# Nanobody variants against PTS system mannose-specific transporter subunit IIA

Target, the gammaproteobacterial PTS system mannose-specific transporter subunit IIA: MKALKGQTGWKKRPLRPRLPQRQKPPHRPNPWGPNDYMVIGLARIDDRLIHGQVATRWTKETNVTRIIVVSDEVAADTVRKTLLTQVAPPGVTAHVVDVAKMIRVYNNPKYAGQRVMLLFTNPTDVERIVEGGVKITSVNIGGMAFRQGKTQVNNAISVDAKDIEAFKKLNARGIELEARKVSTDPKLKMMDLIAKVDK

Starting nanobody, numbered sequentially along the chain: QVQLVESGGGSVQAGGSLRLSCAASGYTVSTALNAWFRQAPGKGDERVAVIYAPIGLINYADSVKGRFTISQDNAKNTVYLQMNSLKPEDTALYYCASMIGDVSGLRFENWGQGTQVTVSS

Backbone model:
């Protein structure tokens, strides 16, 4: 008898979108098998990470139960980790992992079907997990604070050459890059904002 | 407008003690994340101690654990750094910093000008 469930574990949980629309077809040949991986309800760049009502509103809109902060720097800082795990919105757990661990967690069948929000401080780390095989079709850019050496593209977002390179790589992979602070704002195309600074 | 004013620096022999004070105005220390940093000549900033009372967070750099103690007096709106068993390598400009409101980004926005600590052998 072939190994069924325990050996291949990742097929345990169907993906259930929240939308009130038609029932999903019962089966499709899909090389990604949505029941084999955690579900990424939102991938967001916001260098303030879990802050104020913005993060709380996004968690409700996307129906996630977990926020995973993906950053080598944050994962190495015990103070930042403690703060982030203690200030998570009600009903949501917060976790902090480095990039390598995020790739391992994504591929772990123990977490199949779990609906998560990924938070990043920069687009370079997004490109790193995508290159590592994490399936992302859309990235929201909510905030990237101005710092010396960066060019402001709007009130909430500033970029340097490294950021622009990472956004171009993500765009070339066909990943949507949309800028908005909250879910009710209109989407702005991130590549259009970058084009305004003539890089 | 937030202001942070350090005091209590000076010269001391190795093995001695000093207590630094950071008088804060324009915010309430008991609701903010407060920290002590130091900058030795020719070196970058080192975060030596952090206190965030709302969740009971206190953290120290490994270089000062067991010798330094961060505390605060809410009535005086003041943050302290008790420095015991001082070593010549503790010689630095010491300054306090704070974050008010959203502390999860760990971006200190308010900084004092500092007080010099010199430890002679």
């Amino acid at each position: 008898m072939k190994a069924l469930k325990g050996q291949t574990g990742w097929k345990k949980r169907p993906l259930r979108p929240r939308l009130p629309q038609r029932q999903k077809p019962p089966h499709r040949p899909n090389p990604w098998g949505p029941n084999d991986y955690m579900v990424i309800g939102l991938a967001r760049i916001d260098d303030r990470l879990i802050h104020g009502q913005v993060a709380t509103r996004w968690t409700k809109e996307t129906n996630v139960t977990r926020i995973i902060v993906v950053s080598d720097e944050v994962a190495a800082d015990t103070v930042r980790k403690t703060l982030l795990t203690q200030v998570a919105p009600p009903g949501v757990t917060a976790h902090v992992v480095d990039v390598a661990k995020m790739i391992r967690v994504y591929n772990n069948p123990k977490y199949a079907g779990q609906r998560v929000m990924l938070l990043f401080t920069n687009p370079t780390d997004v490109e790193r997990i995508v290159e590592g095989g994490v399936k992302i079709t859309s990235v929201n850019i909510g905030g990237m604070a101005f710092r010396q050496g960066k060019t402001q593209v709007n009130n909430a977002i500033s970029v340097d050459a490294k950021d622009i390179e990472a956004f171009k790589k993500l765009n070339a992979r066909g990943i949507e890059l949309e800028a908005r602070k909250v879910s009710t704002d209109p989407k702005l195309k991130m590549m259009d904002l970058i084009a305004k600074v003539d890089k | 407008q937030v202001q942070l004013v350090e005091s209590g620096g000076g010269s001391v022999q190795a093995g001695g003690s000093l207590r630094l004070s950071c008088a804060a105005s324009g915010y309430t220390v008991s609701t903010a994340l407060n920290a002590w940093f130091r900058q030795a000549p020719g070196k970058g900033d080192e975060r030596v101690a952090v206190i965030y009372a709302p969740i009971g967070l206190i953290n120290y750099a490994d270089s000062v654990k067991g010798r330094f103690t961060i505390s605060q007096d809410n009535a005086k709106n003041t943050v302290y750094l008790q420095m015991n068993s001082l070593k010549p390598e503790d010689t630095a400009l010491y300054y306090c910093a704070s974050m008010i409101g959203d502390v999860s980004g760990l971006r200190f926005e308010n900084w004092g000008q500092g007080t010099q600590v010199t430890v002679s052998s």

All structures were predicted, and every outcome was judged from the computed interface rather than measured.

## The helical face and its neighbouring loop

The first mutant combined Y52L in the nanobody's CDR2 with L106I in CDR3. Y52 had rested on target L83, and L106 on target V79 and R80. The modelled interface deteriorated, so the starting sequence remained the working design. L52 only grazed L83, while I106 kept R80 but exchanged V79 for target D47. Either loss of hydrophobic contact could have been responsible.

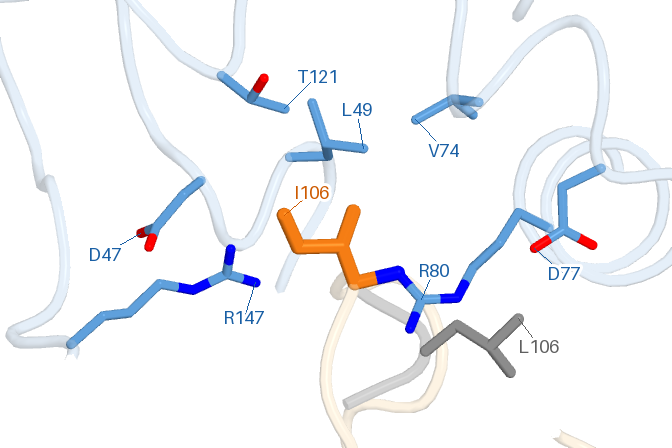
L106I is shown with the old side chain in gray, the new one in orange, and target residues including D47, D77 and R80 in blue. Dashes in these pictures mark polar contacts in a single prediction; the text follows the consensus of the predictions, so the two can differ.

M99I and S104A were paired in CDR3, where M99 had no stable target contact and S104 hydrogen-bonded to the backbone of target R48 and I50. The modelled interface improved, and this mutant became the working design. I99 also stayed clear of the target, whereas A104 gave up the hydrogen bonds and settled against target V87. A methyl group plausibly suited that nonpolar neighbour, but an indirect effect of I99 was also possible.

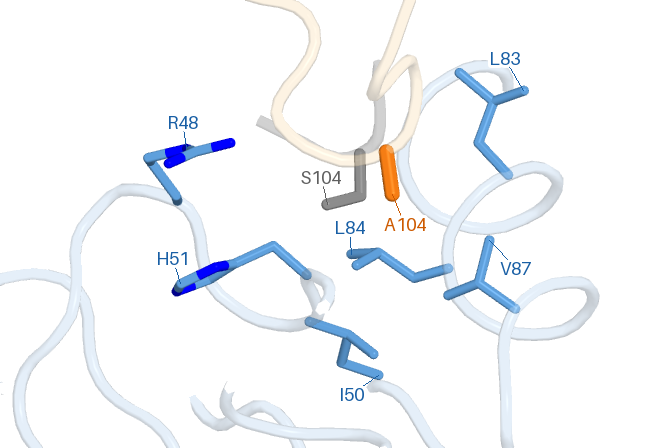
S104A is shown with target R48, I50, L83 and V87.

I55N and L106D replaced an isoleucine lying against target Q86 and the leucine covering target V79 and R80. A sharp deterioration of the modelled interface followed, and no reliable pose emerged. Both swaps made greasy side chains polar, and burying an aspartate beside V79 may have been especially costly, even with R80 nearby.

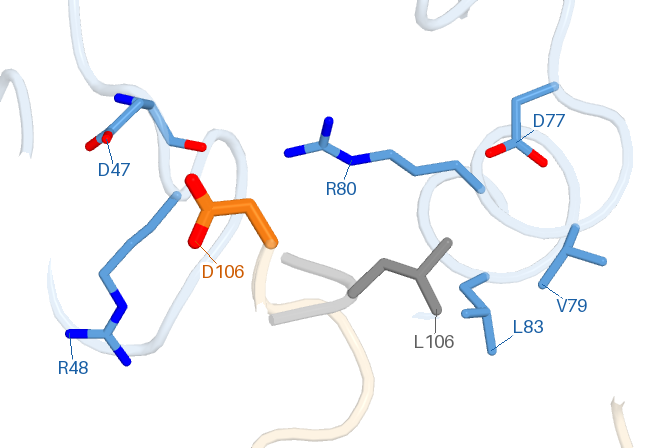
L106D is overlaid on the earlier design's pose, with target V79, R80 and L83.

Y52R and R107I altered the tyrosine on target L83 and an arginine that lay close to the like charge of target R48. The modelled interface deteriorated greatly. The pose shifted, with I107 leaning on R48 and R52 scarcely reaching L83. Any relief of repulsion was apparently outweighed, perhaps by the loss of aromatic cover over L83.

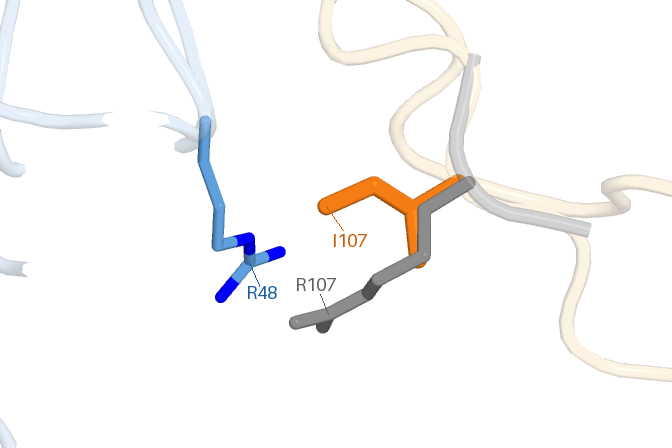
R107I is shown beside target R48.

## CDR3 beside the target's R48 loop

In the mutant carrying D102T and G105R, the original aspartate had formed a salt bridge with target R48, and the glycine backbone had hydrogen-bonded to target R80. The modelled interface was essentially unchanged, and the working design stood. T102 made no lasting contact and R105 lay against R48. The salt bridge therefore seemed dispensable, or the new packing compensated for it.

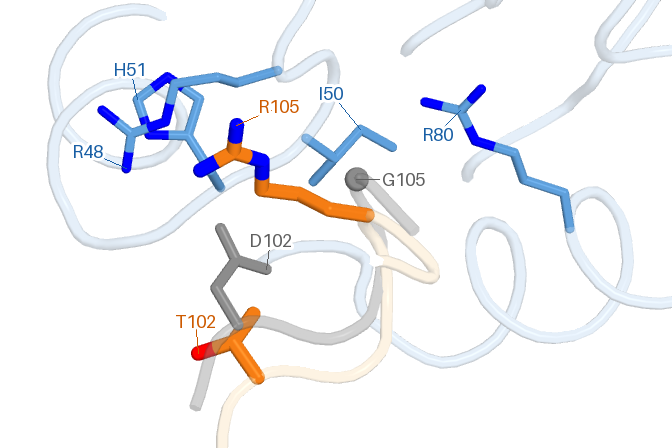
G105R and D102T are shown with target R48, H51 and R80.

N59Q lengthened a CDR2 side chain touching target V79, while D102Y replaced the salt-bridge partner of target R48. Again the modelled interface held level, and neither swap was kept. Q59 still touched V79, and Y102 lay on target I50 and H51 while hydrogen-bonding to the backbone of R48 and I50. The pose moved and nanobody L57 left target T82, so gains and losses may have cancelled.

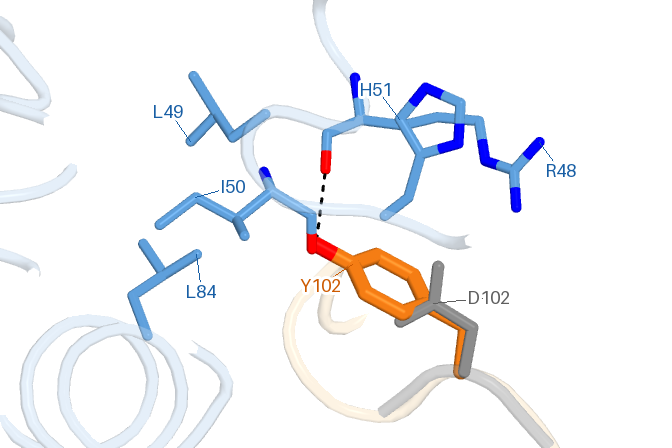
D102Y is shown with target R48, I50 and H51.

## CDR2 and CDR3 along the target helix

The single swap L57A trimmed a CDR2 leucine that spanned target T82 and L83. The modelled interface deteriorated severely, leaving no dependable pose. A methyl group was probably too short to cover this stretch of helix, which suggested that the leucine was a major anchor.

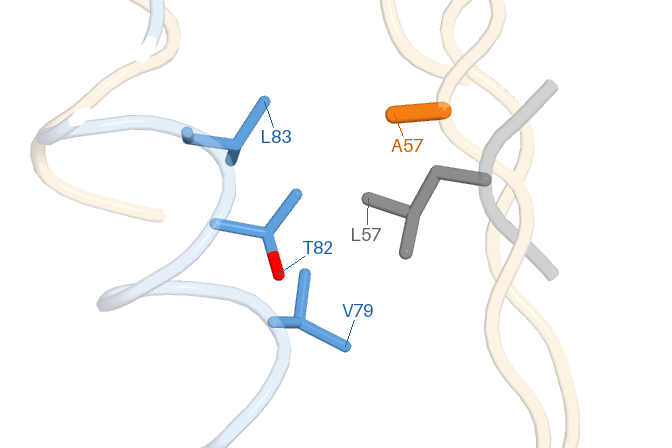
L57A is shown with target V79, T82 and L83.

L57F and A104V enlarged that same leucine and the alanine on target V87. This mutant's modelled interface deteriorated. F57 touched target V79 and T82 but not L83, V104 reached target L84 as well as V87, and nanobody L106 picked up L83. The added contacts brought no net benefit, possibly because one or both larger side chains fitted less snugly.

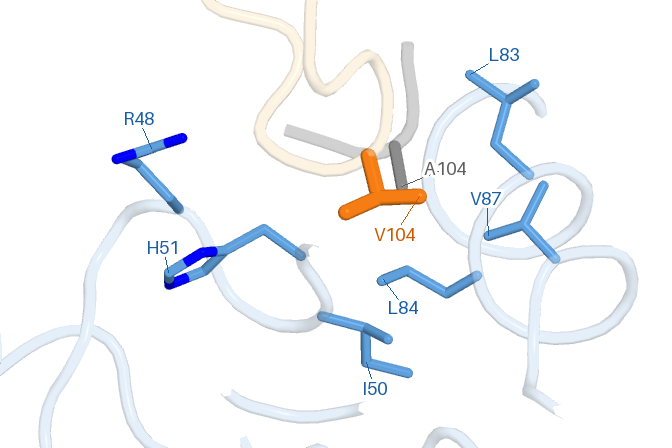
A104V is shown with target L83, L84 and V87.

L57Y and L106D changed the two leucines lying on target T82 and L83 and on target V79 and R80, respectively. The deterioration in the modelled interface was large, and the nanobody could not be placed with confidence. Both mutants containing D106 had behaved this way, consistent with a penalty for charge there, although neither tested it alone.

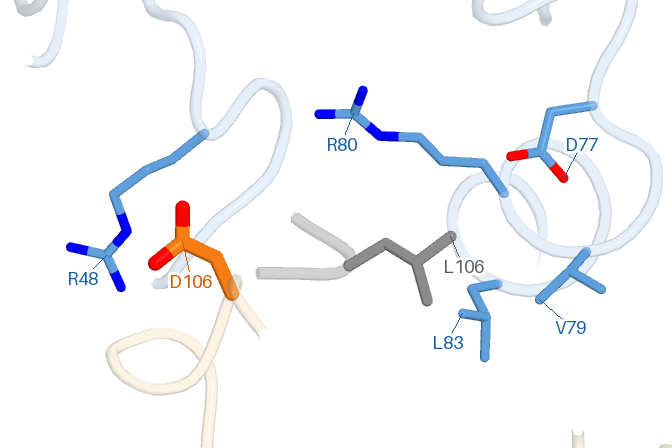
L106D is superimposed on the earlier design's pose, with target D77, V79, R80 and L83.

A104S restored the original serine in place of the alanine on target V87. The modelled interface neither improved nor deteriorated appreciably, and alanine was retained. S104 hydrogen-bonded to the backbone of target I50, so the two small residues seemed to offer comparable alternatives. The earlier gain thus could not be assigned to S104A alone, and I99 may have contributed in a way the contacts did not reveal.

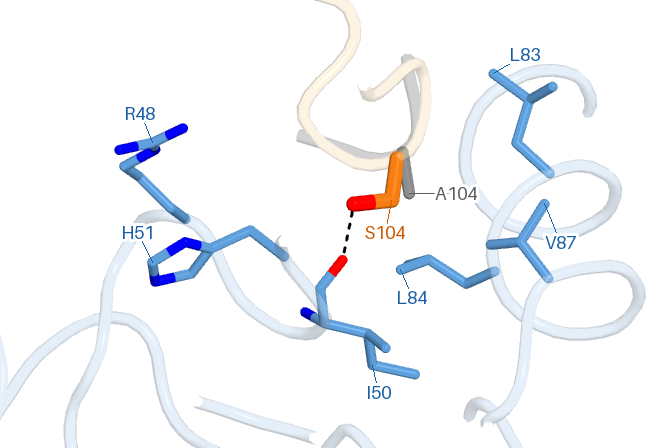
A104S is shown with target R48, I50 and V87.

V50Y and I55L, both in CDR2, replaced a valine against target V79 and the isoleucine against target Q86. The modelled interface deteriorated markedly, and no trustworthy pose was found. Tyrosine may have been too large for the space beside V79, although the subtler change at position 55 could not be excluded.

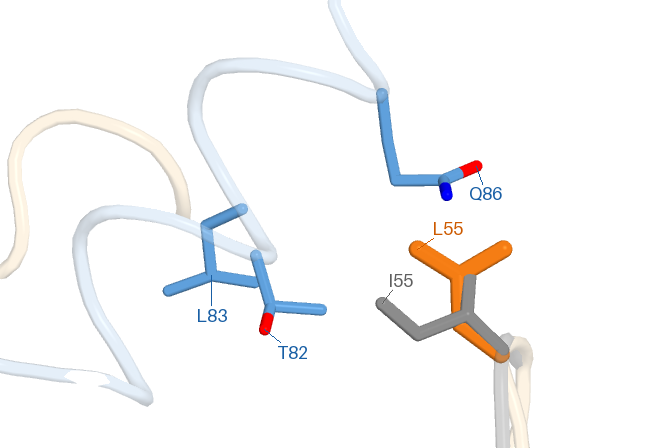
I55L is overlaid on the earlier design's pose, with target T82, L83 and Q86.

V50R alone put arginine in place of the nanobody valine touching target V79. Here too the modelled interface deteriorated steeply, without a convincing pose. Although acidic target D77 lay nearby, a long, charged side chain apparently could not be accommodated. Together with the tyrosine mutant, this suggested limited room at position 50.

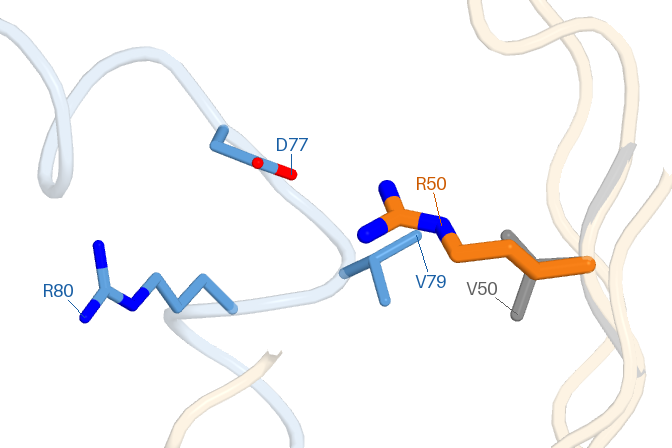
V50R is superimposed on the earlier design's pose, with target D77, V79 and R80.

## The target's H51 loop and the patch around L83

D102Q and G105T replaced the aspartate paired with target R48 and the glycine whose backbone bonded to target R80. With this pair the modelled interface improved, and both swaps entered the working design. Q102 lay against target H51 and hydrogen-bonded to the backbone of target G52, T105 rested on R48, and nanobody L106 gained target L83. The longer, neutral amide may have suited the loop backbone, but the two contributions were not separated.

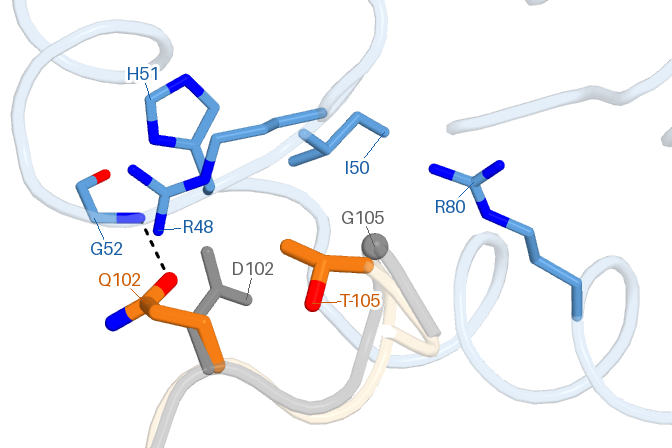
D102Q and G105T are shown with target R48, H51, G52 and R80.

L33D introduced an acid in CDR1, where leucine had contacted target L83. The modelled interface deteriorated drastically, and no pose could be assigned reliably. A carboxylate against L83 would probably have lost its surrounding water without gaining a polar partner.

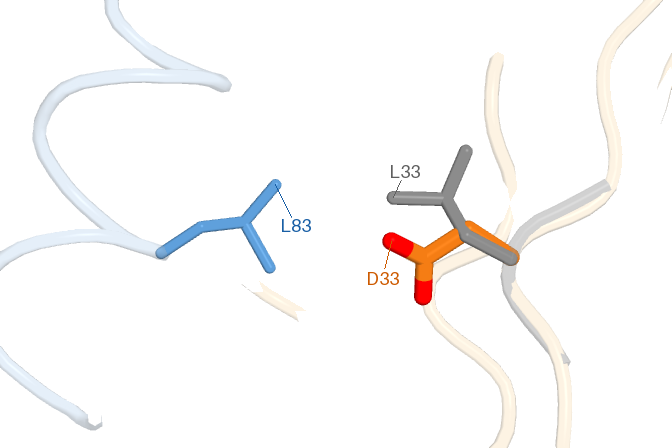
L33D is overlaid on the earlier design's pose, beside target L83.

L33I and T105W changed that leucine on target L83 and the threonine on target R48. The result was a deterioration of the modelled interface. Both new residues kept those partners, but nanobody Q102 lost its bond to target G52, and nanobody A104 lost both its backbone bond to target R80 and its contact with L83. The bulky indole may have displaced CDR3, though I33 could have shared the cost.

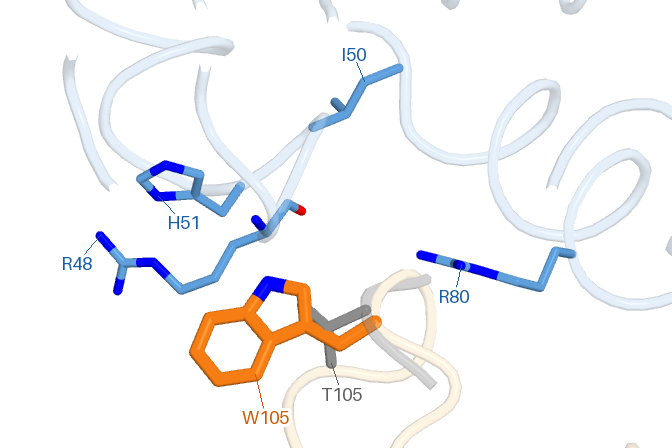
T105W is shown with target R48, H51 and R80.

Y52G removed the nanobody ring that rested on target L83. The modelled interface deteriorated. The glycine made no stable contact, and nanobody L33 also came away from L83. As the leucine and arginine mutants had hinted, the ring seemed to provide cover that the alternatives could not, and it may also have supported L33.

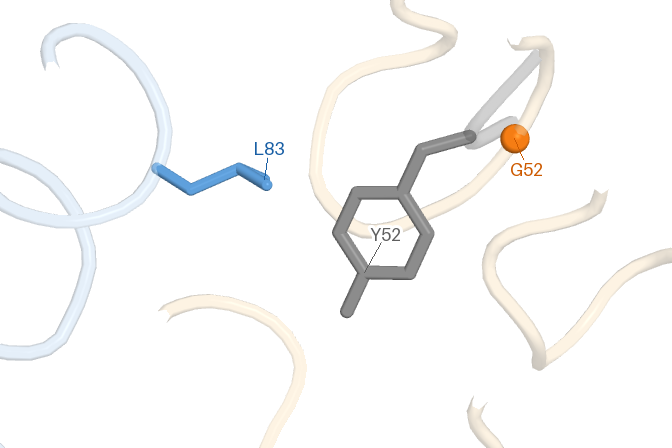
Y52G is shown beside target L83.

L57I and A104L altered the leucine on target T82 and L83 and the alanine that by then touched target L83, L84 and V87, with a backbone bond to R80. Once more the modelled interface deteriorated. Both positions kept their partners and nanobody I55 gained L83, but L33 lost it and Q102 parted from target H51 and G52. Extra bulk at 104 or altered branching at 57 may have pushed these neighbours out of place.

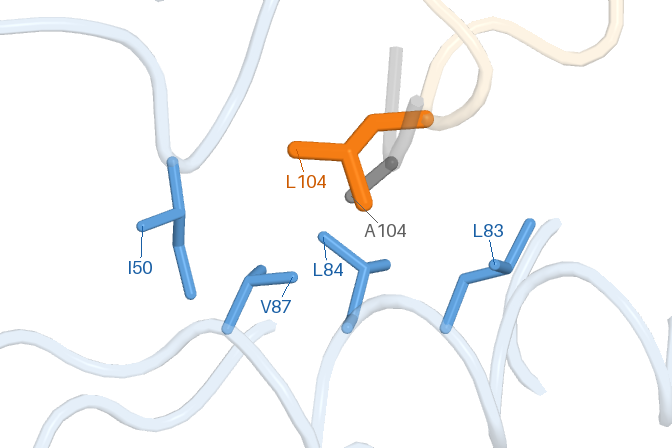
A104L is shown with target I50, L83, L84 and V87.

L106F exchanged the CDR3 leucine on target V79, R80 and L83 for an aromatic residue. The modelled interface improved, making this mutant the working design. F106 touched the same residues, while nanobody V50 left V79 and A104 lost its backbone bond to R80. The contacts alone did not explain the gain, though the broader ring may have filled the surface more completely.

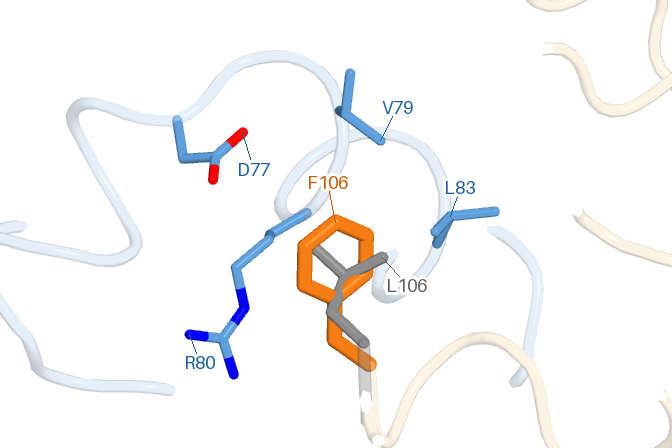
L106F is shown with target D77, V79, R80 and L83.

## The resulting interface

The best design carried M99I, D102Q, S104A, G105T and L106F. Its modelled interface was predicted with confidence and had improved greatly over the start.

Final nanobody: QVQLVESGGGSVQAGGSLRLSCAASGYTVSTALNAWFRQAPGKGDERVAVIYAPIGLINYADSVKGRFTISQDNAKNTVYLQMNSLKPEDTALYYCASIIGQVATFRFENWGQGTQVTVSS

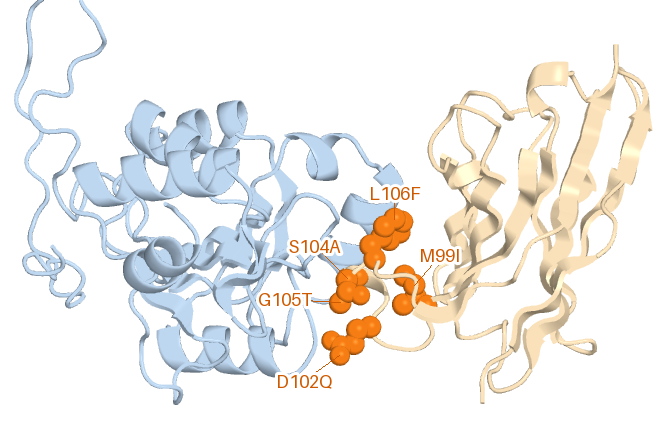
The final complex is shown with the target in pale blue, the nanobody in pale orange and side chains differing from the start as orange spheres.

The predictions favored close hydrophobic cover of the target helix, centred on L83, which met nanobody L33, Y52, L57, V103, A104 and F106. Single swaps supported a nonpolar residue at 33, the ring at 52, leucine over alanine at 57 and phenylalanine over leucine at 106. They also favored a small residue at 104, where alanine and serine were comparable.

Polar contacts bordered this patch. Nanobody R47 and R107 formed salt bridges with target D77 and D47, respectively, although neither was tested alone. Neutral Q102 reached target H51 and the G52 backbone, and T105 ended up against H51, with no need for the original salt bridge to target R48.

The predictions disfavored charge against the hydrophobic patch, shown directly at nanobody positions 33 and 50 and suggested at 106, as well as truncation at 52 or 57. Mutants with added bulk at 50 or 104, or tryptophan at 105, also fared worse, though most carried a second swap.